Student: The target is a thioredoxin family protein from Calditrichota bacterium: MKNTLIIFLLFSTAVFAGETWVSSFDDAKLIAAKNDKKILLYFSGSDWCRPCILLKKKVFEKELFKKFADDNLVLALFDFPARDKNKPEPAQIAHNEKMAEIYNPEGNFPQVVLVTAEGKKISEFAGYGNETAVKYIAKLKEALAVK

The starting binder is: SLLAAKLIKAEYLHFAAVVKRKTTIANELLEDLFEEYENEYERRGGPGGGAGELRRKYERQRREIIIKARASILAETILFILKVILILQ

Co-folded model of the target and the binder:
Amino acid sequence: MKNTLIIFLLFSTAVFAGETWVSSFDDAKLIAAKNDKKILLYFSGSDWCRPCILLKKKVFEKELFKKFADDNLVLALFDFPARDKNKPEPAQIAHNEKMAEIYNPEGNFPQVVLVTAEGKKISEFAGYGNETAVKYIAKLKEALAVK
Amino acid sequence: SLLAAKLIKAEYLHFAAVVKRKTTIANELLEDLFEEYENEYERRGGPGGGAGELRRKYERQRREIIIKARASILAETILFILKVILILQ
């Protein structure tokens, strides 16, 4: 009994999972509501948008960002590739276009929008100014009012 | 016992993943710090823009990142060792 309780308390471990970007806004909202998190909406042109490629490489692919996102965010990607071979299924294209009509009406690429689990806009960031991951995360923390 | 071996393996895999993540984050912090230092050095006009004090600030911040990462990894290592001792009793 005593040894079983100690072993149980000492072996509670979590698997790292913080690099999944969802493509459904309905799924993102469900996950965000369940976990009491905000949502980062990312509008990208993965095969033509140079600032989008740099933002991904310098910030979103960093483990520092993934840990921050694990703790604070659900990540949702809405990609707009130019090449036919990179285009998602037609239903996903329509979904991405509908999302852009609501959250990226000016057509900025990259566009990052922070929203609540209900979809209410908190903040938005157009473009990428080549910030380091540390500075980009600091900007997101300030907008989310997190430490 | 076979159960003890399975528990130790699971704890080691978790420990190794945590250390790898902490190491990666520390390296990313160091890379970002160096980039900020280079950008500021160029913005100030190189050698004539207070480069000595900028370099000393960079070196202090670099040391702080390394010390913090080492302390954090040491704490995880000690915790892992204690868990193994408890499993083996």

Tutor: All the structures and binding changes here are computed predictions, with nothing measured.

Student: What does the swap E11Q do to the binder?

Tutor: It is predicted to destabilize the complex. E11, on the binder's first helix, only grazes the target's F11, and with glutamine there is no reliable binding pose. So faint a contact doesn't explain the loss. The starting binder remains the working design.

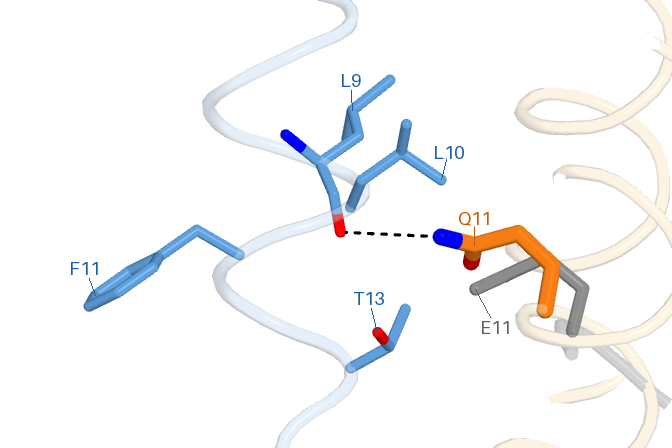
E11Q near the target's L9, L10, F11 and T13, with the old side chain gray, the new one orange and target residues blue. Only one of the repeated predictions is pictured each time, with dashes for its possible hydrogen bonds; the text goes by what most predictions agree on, which may be fewer bonds.

Student: What about E28D, L29V and Q89I together?

Tutor: Predicted affinity falls sharply, and the pose becomes uncertain. In the working design, E28 lies against the target's K62 and E63 and hydrogen-bonds to the backbone of E63 and L64. L29 rests on that same L64, while Q89, at the binder's tail, only brushes the target's N3. Aspartate and valine are each a carbon shorter and may fall short of those partners, though their effects can't be separated.

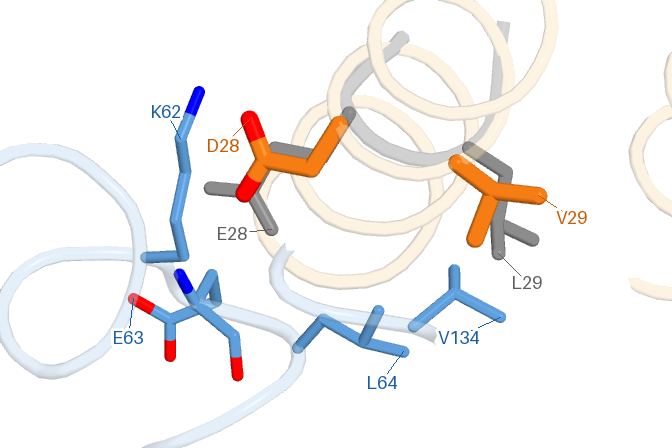
E28D and L29V overlaid on the earlier pose, beside the target's K62, E63, L64 and V134.

Student: And E11Q combined with H14Q and V18A?

Tutor: This variant is predicted to destabilize the complex, and it has no dependable pose. All three first-helix positions touch the target only lightly: E11 at F11, H14 at T13 and A14, and V18 at F16. E11Q is unfavorable by itself, so we learn little about the other two.

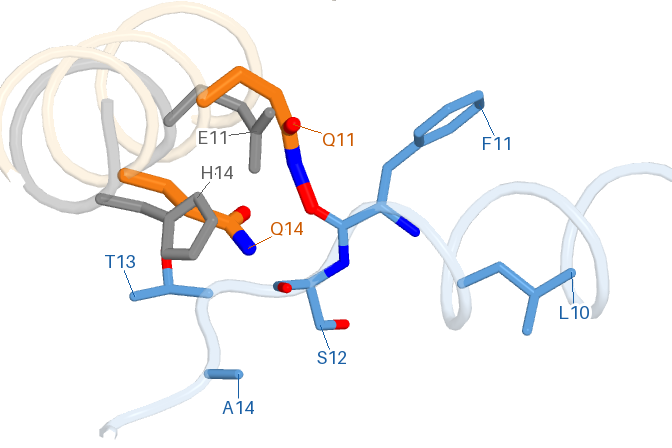
H14Q and E11Q with target residues L10 through A14.

Student: How does E28D fare with L86E and I87T?

Tutor: Predicted affinity drops steeply, with no clear placement of the binder. L86 and I87, on the second helix, have no lasting target contact to lose. Suspicion therefore falls on E28D, shared with the earlier large loss: the acid may need glutamate's length to reach the target's backbone.

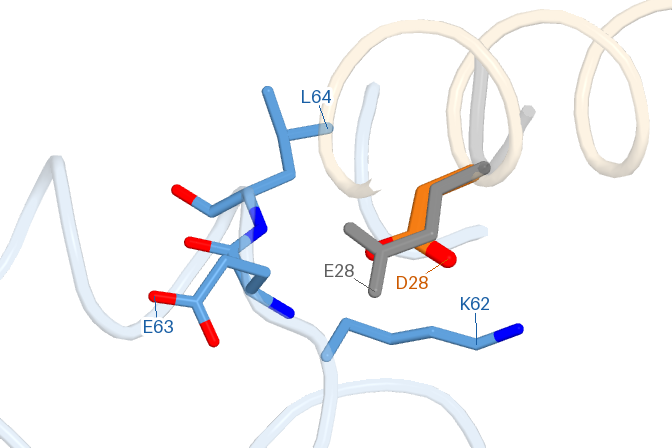
E28D overlaid on the earlier pose, with the target's K62, E63 and L64.

Student: What happens with D32T alone?

Tutor: The swap is predicted to destabilize the complex. D32 sits against the target's T132 and V134 and hydrogen-bonds to the backbone of A133 and V134, where a helix begins. Backbone NH groups are exposed at a helix's start, which suits a negative carboxylate. Neutral, branched threonine is probably a poor substitute, and the pose is no longer well defined.

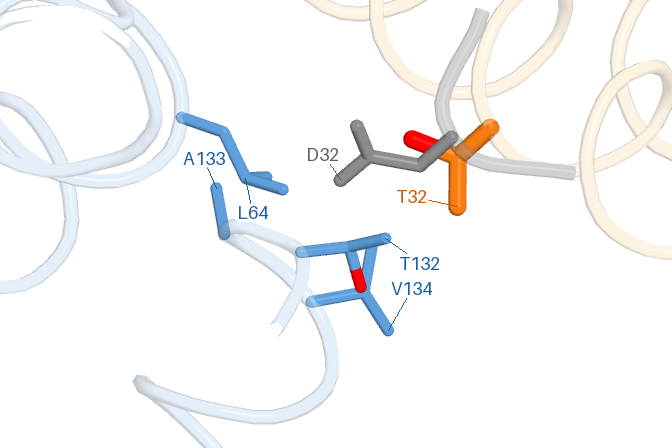
D32T beside the target's L64, T132, A133 and V134.

Student: What do L29M, E36D and R56E do?

Tutor: Predicted affinity rises a great deal, and this becomes the working design. M29 lies on the target's L64, as leucine did, and its flexible chain may fit that hydrophobic spot better. D36 keeps the hydrogen bond to the target's T132 and the contact with K135, but loses the salt bridge to that lysine. The binder's E31 also loses its bridge to the target's K62, which now pairs with D32. Position 56, on the second helix, stays off the interface. The contacts don't account for so large a gain, and no single swap can take the credit.

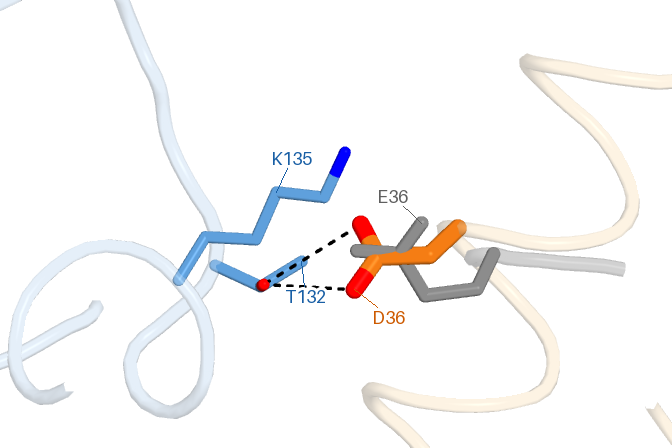
E36D with the target's T132 and K135.

Student: Suppose we add H14F, D32T and D36A?

Tutor: They are predicted to destabilize the complex severely, leaving no trustworthy pose. H14 only skims the target's S12 and A14, so the acids are the likelier cause. Threonine can't form D32's salt bridge with the target's K62, and alanine has no side-chain oxygen to hydrogen-bond with its T132.

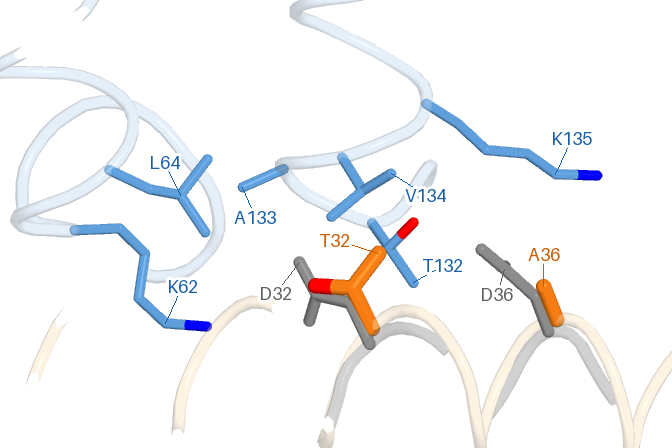
D32T and D36A overlaid on the earlier pose, with the target's K62, L64 and T132 through K135.

Student: What about T77I?

Tutor: Predicted affinity is essentially unchanged, although the pose shifts. Neither threonine nor isoleucine at this second-helix position stays in contact with the target, so the added hydrophobicity seems to have nothing to engage. We keep T77.

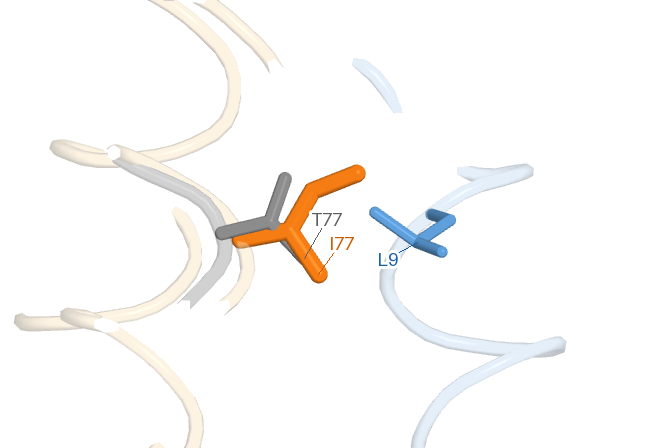
T77I near the target's L9, with the old binder overlaid on the new pose.

Student: How about V18I, E28L, D36A and K83T?

Tutor: A large fall in predicted affinity follows, and the binder's position is unresolved. V18 rests on the target's F16, where isoleucine is a modest change, and K83 has no regular partner. Leucine at 28 and alanine at 36, however, remove side chains able to hydrogen-bond with the target's E63–L64 backbone and T132, which is the more plausible cost.

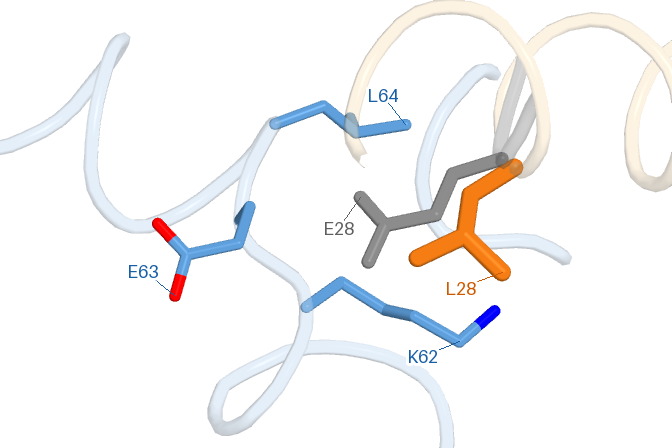
E28L overlaid on the earlier pose, beside the target's K62, E63 and L64.

Student: What if L7F, R21F, I25F and E28Y bring in aromatic rings?

Tutor: The set is predicted to destabilize the complex greatly, and no convincing pose emerges. L7 touches the target's F8. R21 lies along the target's F16 and K67 and forms salt bridges with its E63 and D70, which phenylalanine cannot do. I25 nestles against the target's E63, L64 and K67. Rings at 25 and 28 may crowd that patch, besides displacing the binder's backbone-binding glutamate.

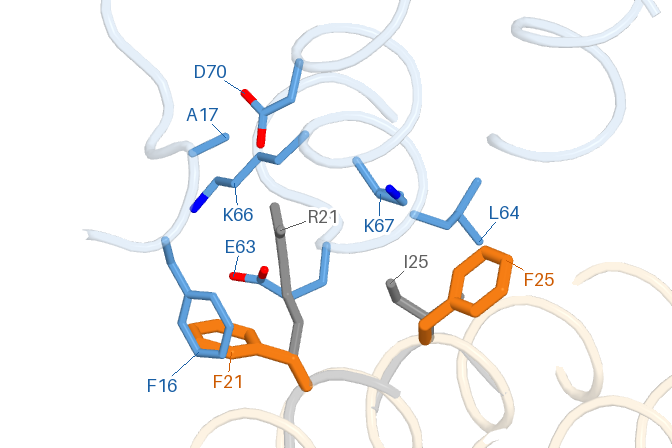
R21F and I25F overlaid on the earlier pose, with target residues including F16, E63, L64, K67 and D70.

Student: And K6I, K9A, P47D and K57E?

Tutor: These are predicted to stabilize the complex, and all four enter the working design. Positions 6 and 9 are on the first helix, 47 is in the connecting loop and 57 is on the second helix. None holds a target contact before or after. Losing lysines and gaining acids might suit a site lined with target lysines, or might help the binder's own fold, but both ideas are inference.

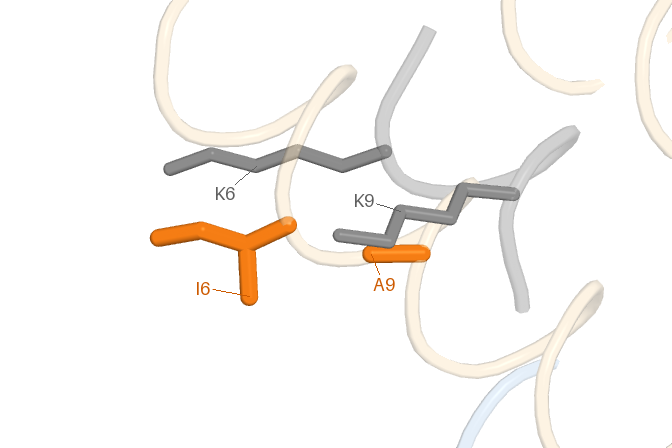
K6I and K9A, with no target residue close enough to draw.

Student: What comes of I25V, D32N, L86V and Q89A?

Tutor: Predicted affinity falls a long way, without a settled pose. Valine trims the side chain that meets the target's E63, L64 and K67. Asparagine keeps D32's shape but lacks the charge that suits the target's K62 and helix start. Either could matter more than L86, which merely brushes the target's T4, or Q89, which now has no partner.

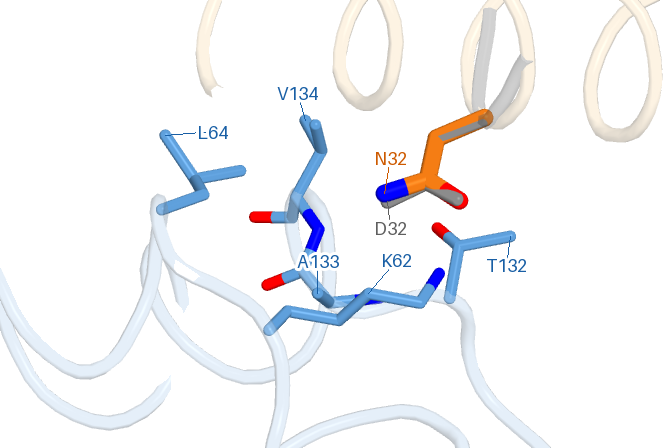
D32N overlaid on the earlier pose, with the target's K62, L64, T132, A133 and V134.

Student: What does I25T do by itself?

Tutor: It is predicted to destabilize the complex markedly, and the pose becomes unreliable. Isoleucine offers a hydrophobic surface to the target's L64 and, probably, to the carbon stems of E63 and K67. Threonine is also branched, but smaller and polar. As a lone swap, it directly implicates position 25, apparently through size and hydrophobicity.

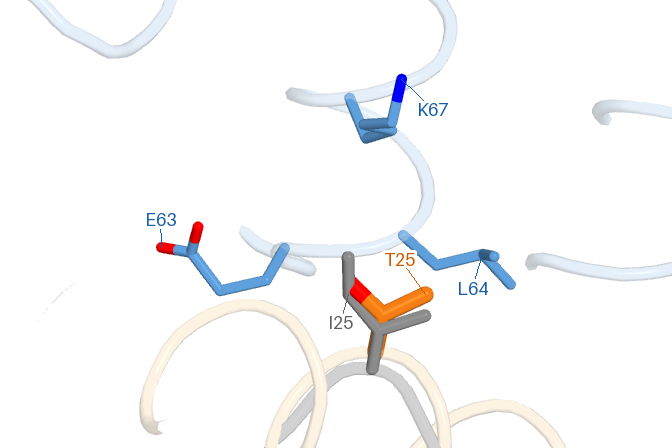
I25T overlaid on the earlier pose, beside the target's E63, L64 and K67.

Student: How do E11T, L86E and I87Y compare?

Tutor: Predicted affinity holds about level, with a shifted pose, and the working design stands. L86 loses its faint touch on the target's T4, while 11 and 87 have no persistent contacts either way. So glutamate isn't essential at 11 in this setting. Tolerance of L86E also fits E28D being the problem when those two came together.

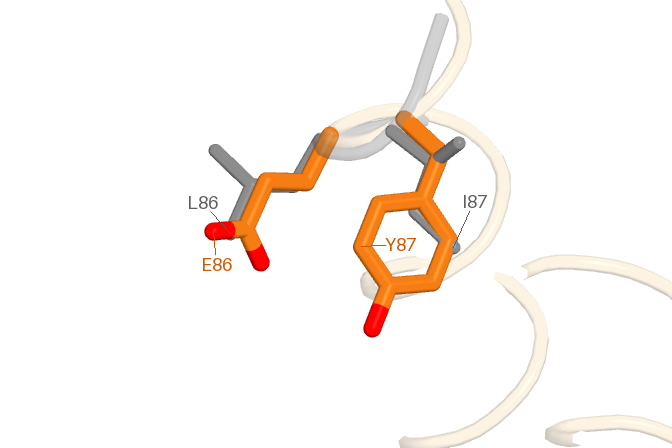
I87Y and L86E, with the old binder overlaid on the new pose and no target residue close enough to draw.

Student: What about L3I, D36E and L79A?

Tutor: Here predicted affinity falls. Position 3 loses a marginal contact with the target's M1, and 79 has none before or after. Like aspartate, E36 hydrogen-bonds to the target's T132 and lies against K135, so the contacts give no clear explanation. Aspartate may be preferable at 36, but the two have only been compared alongside other swaps.

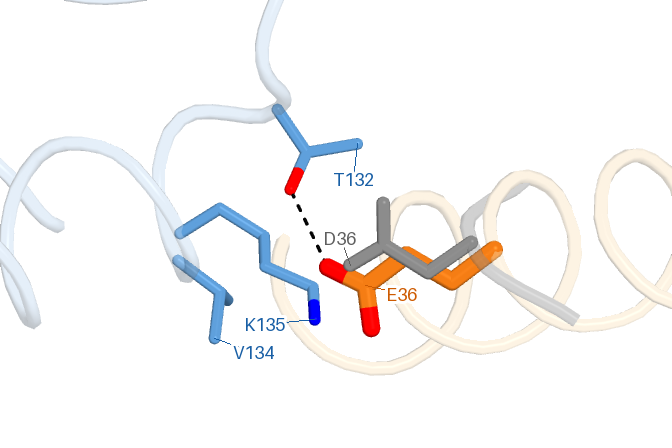
D36E with the target's T132, V134 and K135.

Student: And L7I, A10L, I25F and D32T?

Tutor: The variant is predicted to destabilize the complex heavily, and its pose can't be pinned down. L7 and A10 aren't engaged with the target in the working design. I25F puts a bulky ring where isoleucine meets the target's L64, and D32T, already unfavorable alone, removes the acid beside its A133 and V134. Those two probably dominate.

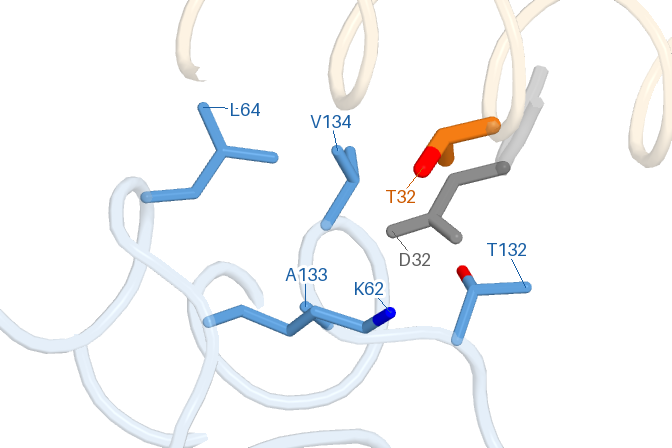
D32T among the target's K62, L64, T132, A133 and V134.

Student: What do H14Y, D36P and K83E give?

Tutor: Predicted affinity falls substantially. Position 14 trades contact with the target's A14 for F11 and V15, and 83 remains off the interface. P36 loses hold of the target's T132 and K135, and the binder's neighboring E35 loses both its salt bridge to K58 and its contact with T132. Proline lacks a backbone NH and may distort this part of the first helix, which would explain why its neighbor suffers too.

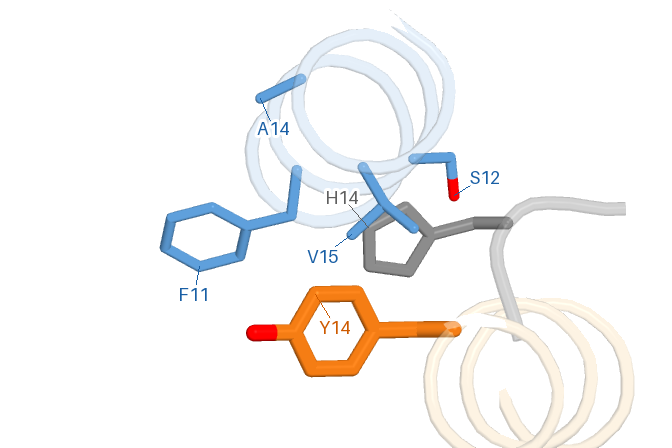
H14Y beside the target's F11, S12, A14 and V15.

Student: What about F34K?

Tutor: This swap is predicted to stabilize the complex, so it joins the working design. Position 34 is on the first helix, but neither residue keeps contact with the target, so the interface doesn't explain the gain. Lysine may suit an exposed position, or pair with nearby binder glutamates. Since it adds positive charge, more negative isn't always better.

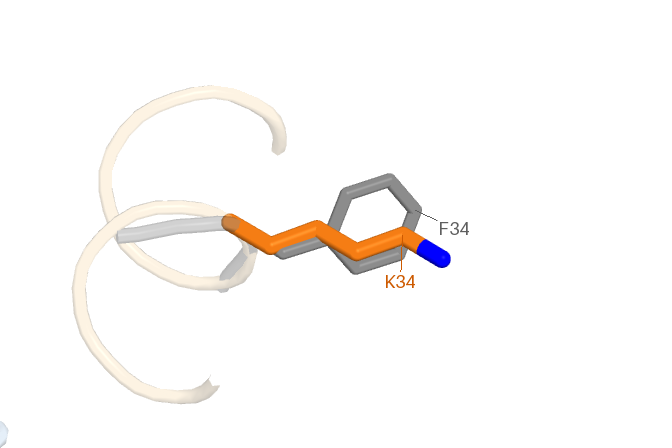
F34K, with no target residue close enough to draw.

Student: Which design is best overall?

Tutor: The one we just reached, carrying K6I, K9A, L29M, F34K, E36D, P47D, R56E and K57E. Its interface is confidently modelled, and its predicted affinity is far above the starting binder's. Its sequence is: SLLAAILIAAEYLHFAAVVKRKTTIANEMLEDLKEDYENEYERRGGDGGGAGELREEYERQRREIIIKARASILAETILFILKVILILQ

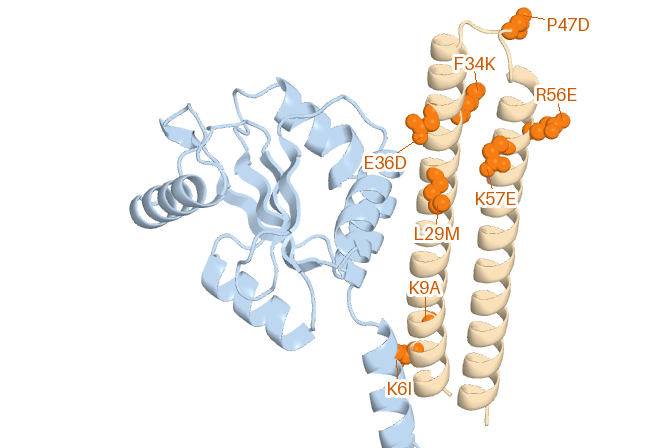
The whole final complex, with the target pale blue, the binder pale orange and side chains that differ from the start as orange spheres.

Student: So what does this target want from a binder?

Tutor: The predictions favor one helix face with a hydrophobic center and well-placed acids. I25 and M29 cover the target's L64, with M29 also reaching V134. E28 and D32 meet the backbone where target helices begin, at E63–L64 and A133–V134. At one end, E35 pairs with the target's K58 and D36 hydrogen-bonds to T132. At the other, R21 pairs with the target's E63 and, along with V18, rests on F16.

The predictions disfavor smaller, polar or aromatic residues at 25, shortening or neutralizing E28, removing the acid at 32, and alanine or proline at 36. The evidence is firmest for I25 and D32, each changed alone. Positions off the interface can raise predicted affinity too, provided this face stays intact.